Student: What surface does the binder cover on our target, the bacterial small ribosomal subunit protein bS16?

The target sequence is MVKIRLKRMGAKKRPFYRVVVADSRSPRDGRFIEEIGTYDPLAEPAAIQINTERALHWLETGAQPSDTARSLLRKAGVMREFHERRAGRNSQ

The starting nanobody is QVQLVESGGGLVQAEGSLRLSCLVSGDISDMYYIGWYRQAPGKQREFVARILDDGGIQYADSVRGRFTISKDNSKKTLYLQMGSLQPEDTAVYYCRLIFIDSYWGQGTQVTVSS

Predicted structure:
Amino acid sequence: MVKIRLKRMGAKKRPFYRVVVADSRSPRDGRFIEEIGTYDPLAEPAAIQINTERALHWLETGAQPSDTARSLLRKAGVMREFHERRAGRNSQ
Amino acid sequence: QVQLVESGGGLVQAEGSLRLSCLVSGDISDMYYIGWYRQAPGKQREFVARILDDGGIQYADSVRGRFTISKDNSKKTLYLQMGSLQPEDTAVYYCRLIFIDSYWGQGTQVTVSS
């Protein structure tokens, strides 16, 4: 199973996250497959950068975002685009 | 949906102490930042203290050494123990949670009399 999740980076007291795609069956200390974005929660406003095309690719192949990753993807407009693409594909 | 409810404000004499509480409700992940801000009359809202996702604690210089922030995850409650209070600490105190967006409580009034 492929998941989309956040990985904490940055210095102590300076939180910064990478949004990554990883295989959930891999060892916890294993490599992630791809970085598709970043999140800086303490920027004002919070800085969200998502590679929309890469995120859509993984969602379309069935990757499951964590609750936090799903919220970031929603804020970035990716989930809306994903649902719109599925609606267009399913048009009769 | 995330909701924050502050309590514990009131009137206190200078050099006194007060403990604020913030009850967090709703569905949130482990990756959030929670803290206190305050707004004195006629001033902009300012940062007071916060707890980071790794448990690290930050204080504004004006309160360092006098205020202590803590949380109890089992009670979903954030605390601010305020000591050595001065009239310039008079403000509405707000609980803030940062999880993608900011969530704010309604505020609780702290008034420090001389």

Tutor: It covers a basic patch at the target's Arg8 and Lys13, a largely nonpolar stretch around Pro15, Tyr17, Tyr39 and Pro41, the acidic Glu44, and a helix bearing Thr68, Leu72 and Lys75. Numbering is sequential along each chain, without an antibody scheme. All structures and binding effects here are computational predictions, not measurements.

Student: How does the first trial, Y33N+R50N+D101S on the binder, fare?

Tutor: It is a large predicted loss, with no reliable placement on the target. Binder Tyr33 lay against target Pro15, Tyr17 and Pro41, Arg50 grazed Leu42, and Asp101 formed a salt bridge with Lys75. Losing the ring or either charge could be responsible.

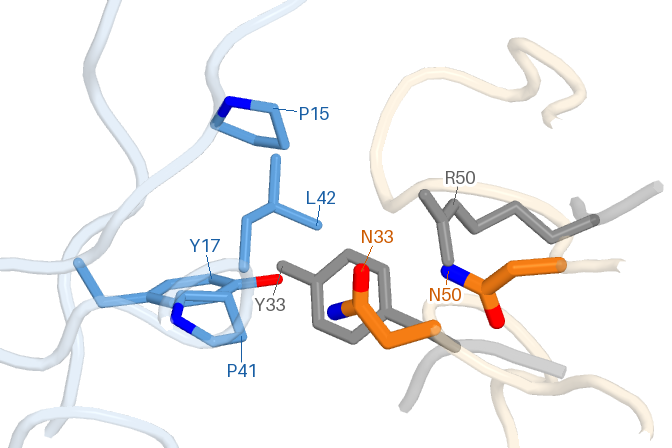
Y33N and R50N near target Pro15, Tyr17, Pro41 and Leu42, with old side chains gray, new ones orange and target residues blue. Throughout, dashed lines are the polar contacts of just the one model drawn; some don't hold up in repeat predictions, and the text doesn't count them.

Student: What about M31A+D53S+G56S+Q58E?

Tutor: That is computed to be strongly unfavorable, and its binding mode is uncertain. Binder Met31 rested on target Leu6, Tyr17 and Thr68, while Gln58 hydrogen-bonded to the Lys13 backbone. Asp53 paired with target Arg8 and hydrogen-bonded to Tyr17; serine cannot supply that charge.

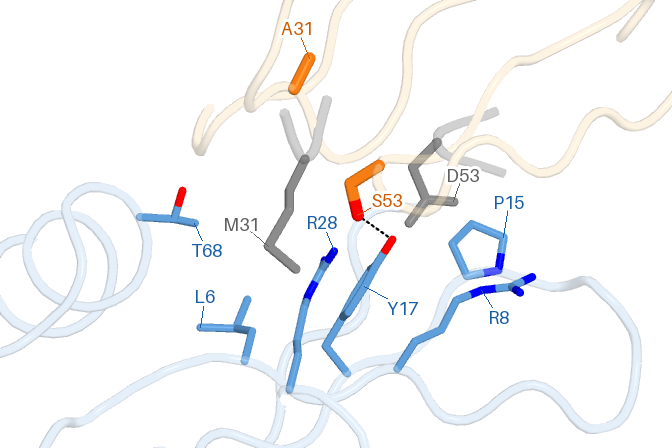
D53S and M31A near target Leu6, Arg8, Tyr17 and Thr68.

Student: And just M31A+Q58E?

Tutor: It is expected to be a weaker binder, though less drastically, again without a dependable pose. Alanine gives up most of methionine's nonpolar reach, and glutamate lacks the amide with which glutamine can donate a hydrogen bond.

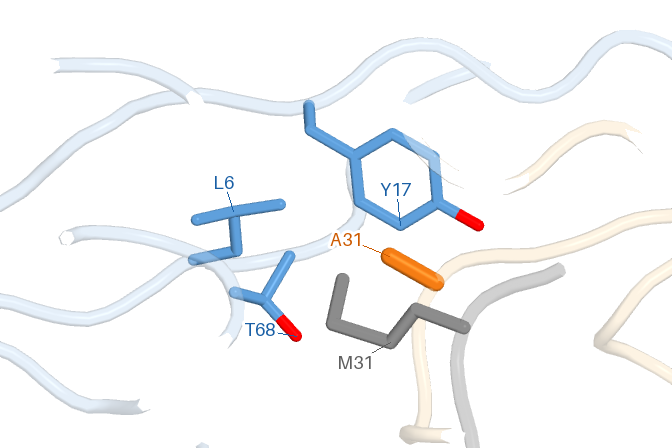
M31A beside target Leu6, Tyr17 and Thr68.

Student: What does Y33G+L52F+I98W+D101L do?

Tutor: It is predicted to be very harmful, leaving the pose unresolved. The binder loses its Tyr33 ring and its charge partner for target Lys75, while larger rings replace Leu52, beside target Lys13, and Ile98, near Pro41 and Leu42. Their effects cannot be separated.

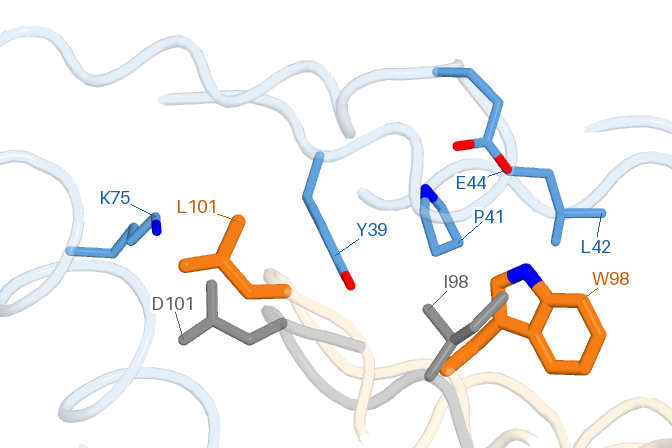
D101L and I98W, laid onto the earlier pose, near target Pro41, Leu42 and Lys75.

Student: How about Y33P+D54E+I100V?

Tutor: The predicted loss is large, and no convincing complex emerges. Binder Ile100 nestled among target Tyr39, Ser71, Leu72 and Lys75, a space valine might underfill. Proline may also distort the binder's CDR1 loop, and glutamate lengthens the side chain that paired with target Arg8.

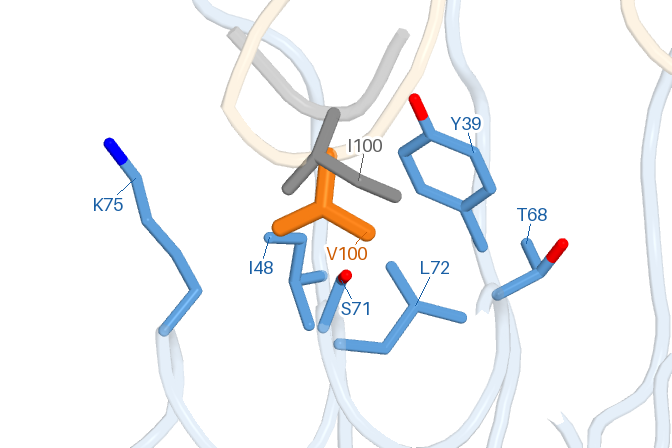
I100V among target Tyr39, Ser71, Leu72 and Lys75.

Student: And M31W+Y33F+Q58R+I98G?

Tutor: This set is computed to be unfavorable, with its placement in doubt. Phenylalanine keeps the ring of binder Tyr33 but lacks a hydroxyl to bond with target Tyr17. Tryptophan adds bulk, arginine brings positive charge near target Lys13, and glycine removes a side chain; any might contribute.

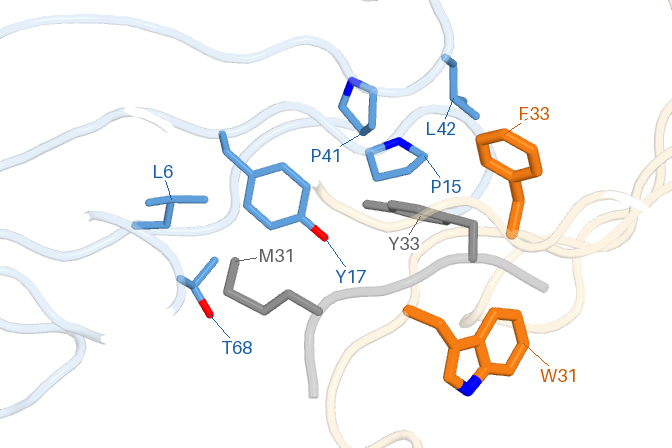
Y33F and M31W near target Leu6, Pro15, Tyr17 and Pro41.

Student: What happens with M31A+D53S+Q58E?

Tutor: We expect a much weaker binder, with no trustworthy pose. Only D53S separates it from the milder loss of M31A+Q58E, so binder Asp53 appears to matter, probably through its bonds to target Arg8 and Tyr17.

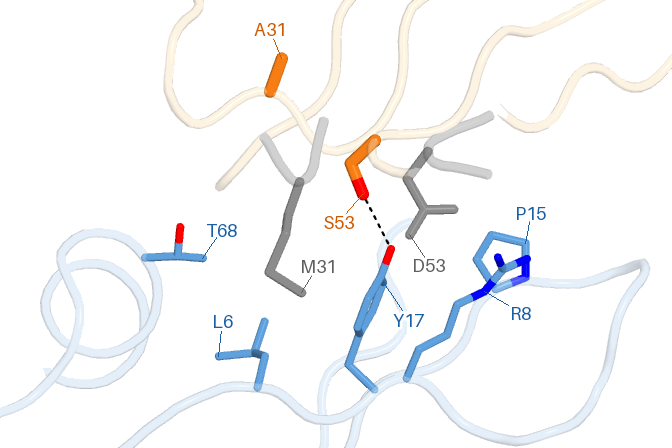
D53S and M31A beside target Leu6, Arg8, Tyr17 and Thr68.

Student: What about Y32A+L52F+I98K?

Tutor: That is a large predicted gain, and it becomes the working design. Binder Tyr32 had no lasting contact, whereas Ala32 sits against target Pro15 and Pro41, which binder Tyr33 leaves, also losing its bond to Tyr17. Phe52 extends from target Lys13 to Pro15 and Leu42, while Lys98 makes only glancing contacts. Binder Phe99 gains a backbone hydrogen bond to target Tyr39, and Asp54 meets Lys12. The loops may settle better against this nonpolar stretch, but no single change can take the credit.

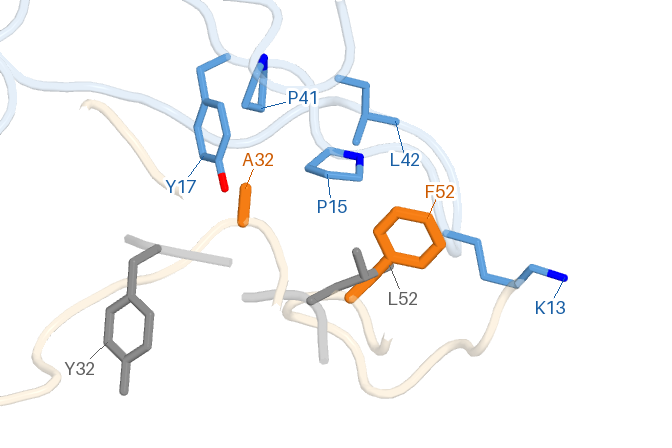
L52F and Y32A near target Lys13, Pro15, Pro41 and Leu42.

Student: From there, what does G56S+K98G do?

Tutor: It is predicted to be severely harmful, and the pose becomes uncertain. Binder Gly56 only brushed target Lys12 and Lys13, and Lys98 skimmed Tyr39, Pro41 and Ala46. Such light contacts don't explain the result.

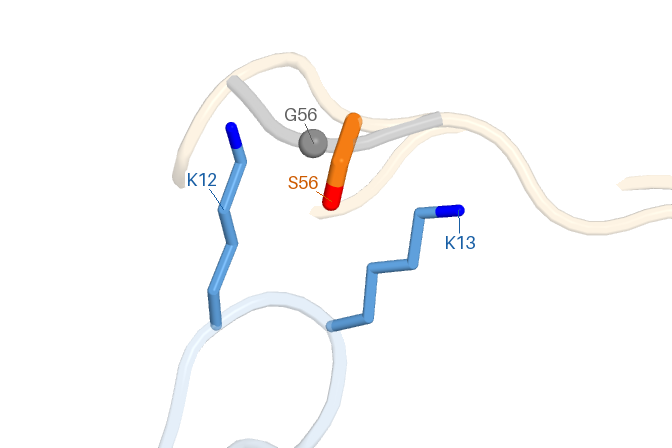
G56S beside target Lys12 and Lys13.

Student: And R50F+G56R?

Tutor: The pair is computed to be highly unfavorable, with no clear binding mode. Arginine at binder position 56 would face target Lys12 and Lys13, so repulsion is plausible. Replacing Arg50, which only grazed target Leu42, may contribute too.

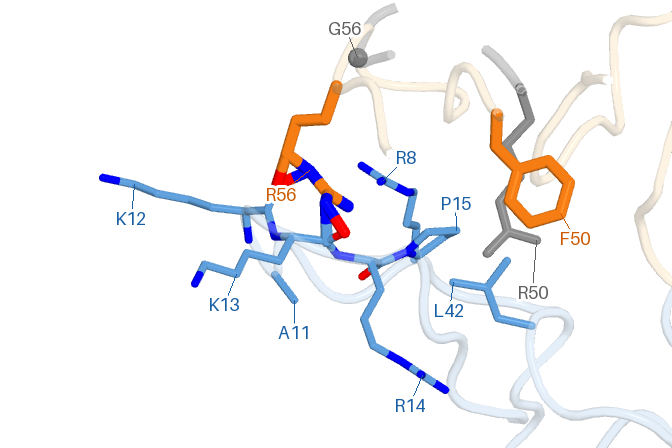
G56R and R50F near target Lys12, Lys13 and Leu42.

Student: How does R50F+F99H fare?

Tutor: It should be a far weaker binder by prediction, and cannot be placed reliably. Binder Phe99 lay against target Leu6, Tyr17, Tyr39 and Thr68. The more polar histidine may suit that surface poorly, though R50F clouds the comparison.

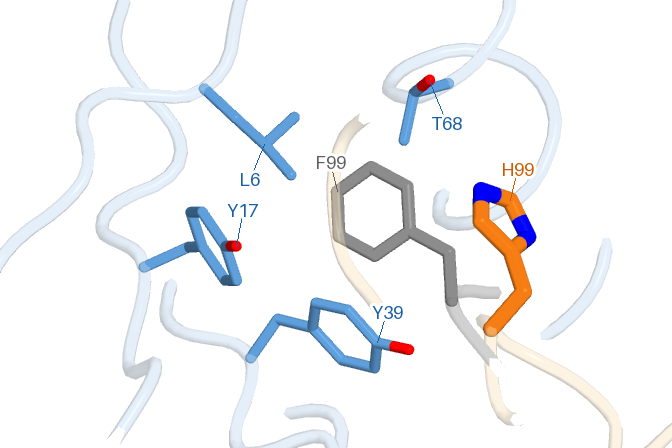
F99H among target Leu6, Tyr17, Tyr39 and Thr68.

Student: What about D54W+F99P?

Tutor: A large loss is predicted, without a settled pose. Tryptophan cannot reproduce binder Asp54's salt bridge with target Arg8. Proline removes the Phe99 ring and constrains a backbone that was hydrogen-bonded to target Tyr39.

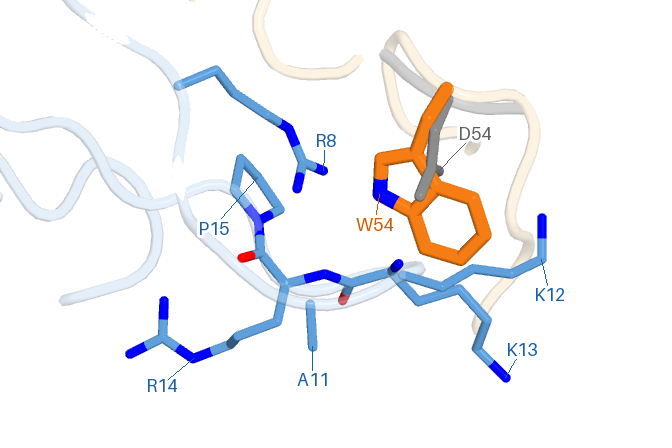
D54W, laid onto the earlier pose, near target Arg8, Lys12 and Lys13.

Student: And D30T+A32G+R50F?

Tutor: These changes are computed to be unfavorable. Binder Gly32 only skims target Pro15 and Pro41, where alanine's methyl fitted closely, and neither Thr30 nor Phe50 holds a contact. Binder Met31 gains target Tyr17 and Thr68, and Asp53 gains Pro15, but Phe99 leaves Leu6 and Tyr17, and Asp54 leaves Lys12. The lost packing may outweigh the new.

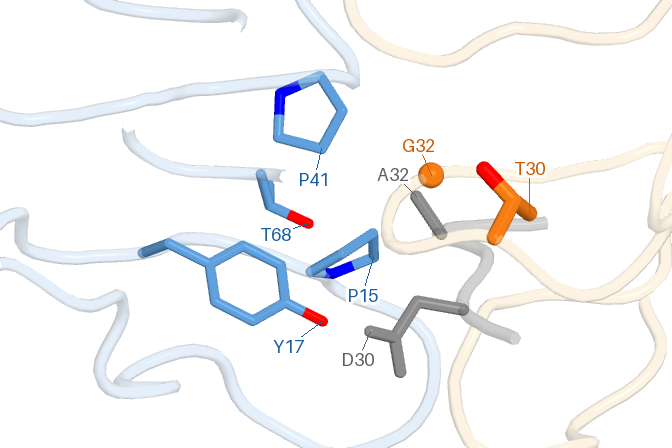
A32G and D30T near target Pro15, Pro41 and Thr68.

Student: What does D30G+S102R do?

Tutor: It is predicted to be helpful and becomes the working design. Binder Asp30 just grazed target Thr68; now the Gly30 backbone hydrogen-bonds to Tyr39, and that of Ser29 to Thr68. Glycine's flexibility may let CDR1 approach differently, while Arg102 has no steady partner here. Binder Ala32 shifts from target Pro15 to Leu42, Phe52 loses both, and Asp27 comes near the like-charged Asp67.

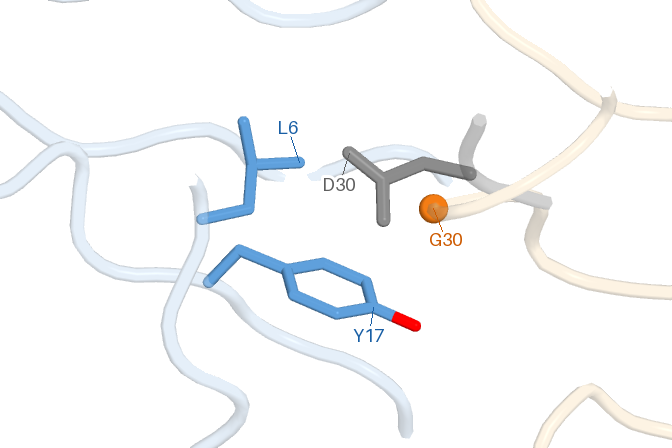
D30G near target Leu6 and Tyr17, with the old binder laid onto the new pose.

Student: How about D54E+G56S+I57Q+R96N?

Tutor: This is a predicted gain, so the working design takes up all four. Binder Ser56 fits against target Lys12 and Lys13, which glycine hardly reached. Glu54 stays against Arg8 and Lys12, and both it and Gln57 keep hydrogen bonds to Lys13. Yet Glu54 lacks the old salt bridge with Arg8, Asn96 gives up the one with Glu44, and binder Lys98 leaves Leu42, so the contacts explain the gain only partly. Serine's acceptance here suggests K98G drove the earlier G56S+K98G loss, though the background differs.

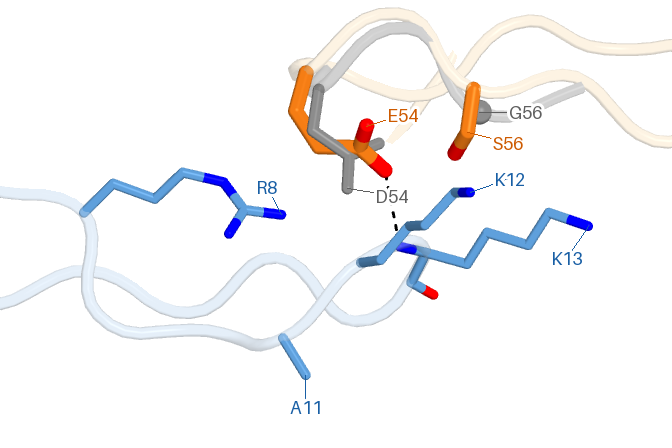
D54E and G56S beside target Arg8, Lys12 and Lys13.

Student: And S56Y+R102S?

Tutor: That is computed to be strongly unfavorable. In the working design, binder Arg102 now pairs with target Glu44, which serine scarcely reaches. Tyr56 still meets target Lys12 and Lys13, but binder Glu54 and Gln57 lose their hydrogen bonds to Lys13, perhaps displaced by the ring. A restored salt bridge from Glu54 to target Arg8 and a backbone bond from Phe99 to Tyr39 apparently don't compensate.

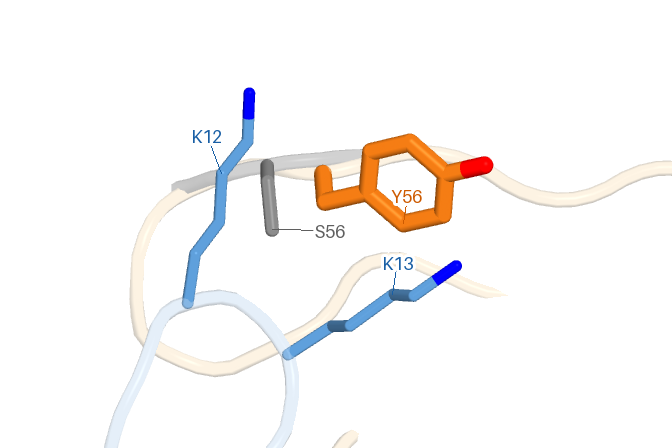
S56Y beside target Lys12 and Lys13.

Student: What about S29T+K98T+I100Y?

Tutor: The result is expected to be a much weaker binder, of uncertain pose. Binder Lys98 had come to hydrogen-bond with the backbone of target Pro41 and Ala43 and lie against Glu44; threonine is probably too short. Tyrosine may crowd Ile100's niche, and threonine adds a branch where Ser29 bonded to target Thr68.

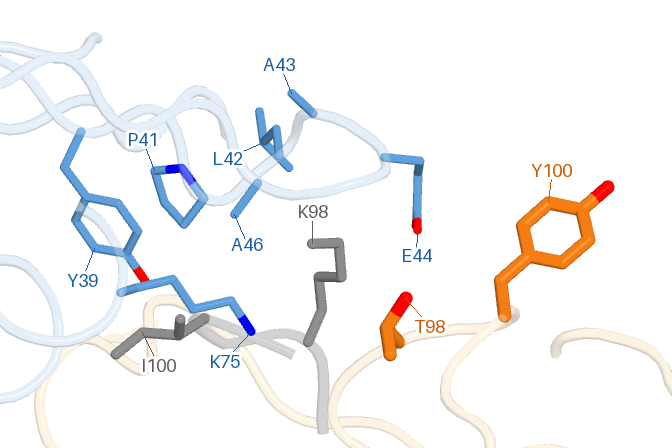
I100Y and K98T, laid onto the earlier pose, near target Tyr39, Pro41, Glu44 and Lys75.

Student: Which design comes out best overall?

Tutor: The one carrying D30G+Y32A+L52F+D54E+G56S+I57Q+R96N+I98K+S102R, a large predicted gain over the start, with a confidently modelled interface.

Its sequence is QVQLVESGGGLVQAEGSLRLSCLVSGDISGMAYIGWYRQAPGKQREFVARIFDEGSQQYADSVRGRFTISKDNSKKTLYLQMGSLQPEDTAVYYCNLKFIDRYWGQGTQVTVSS

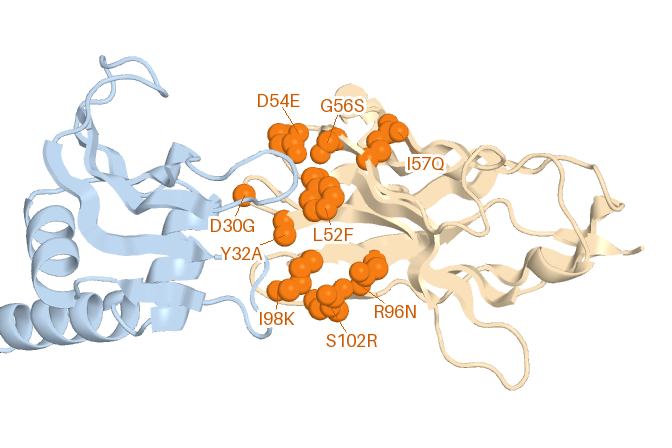
The final complex, with the target pale blue, the binder pale orange and side chains that differ from the start as orange spheres.

Student: So what does this target want from a binder?

Tutor: The predictions favor acidic residues at binder positions 53 and 54 beside target Arg8, with the clearest evidence for Asp53. Around target Lys12 and Lys13, they favor Phe52, a small Ser56 and hydrogen bonds from positions 54 and 57. In CDR1, compact Gly30 and Ala32 suit the surface at target Tyr39, Pro41 and Leu42, with Ser29 bonding to Thr68. In CDR3, they favor positive Lys98 and Arg102 near target Glu44, nonpolar Phe99 and Ile100 against the helix, and Asp101 opposite Lys75.

They disfavor sets that remove those charges, put a bulky or positive side chain at 56, or replace Arg50, Tyr33, Phe99 or Ile100. Since the changes came in groups, most of these single-position preferences remain inferences.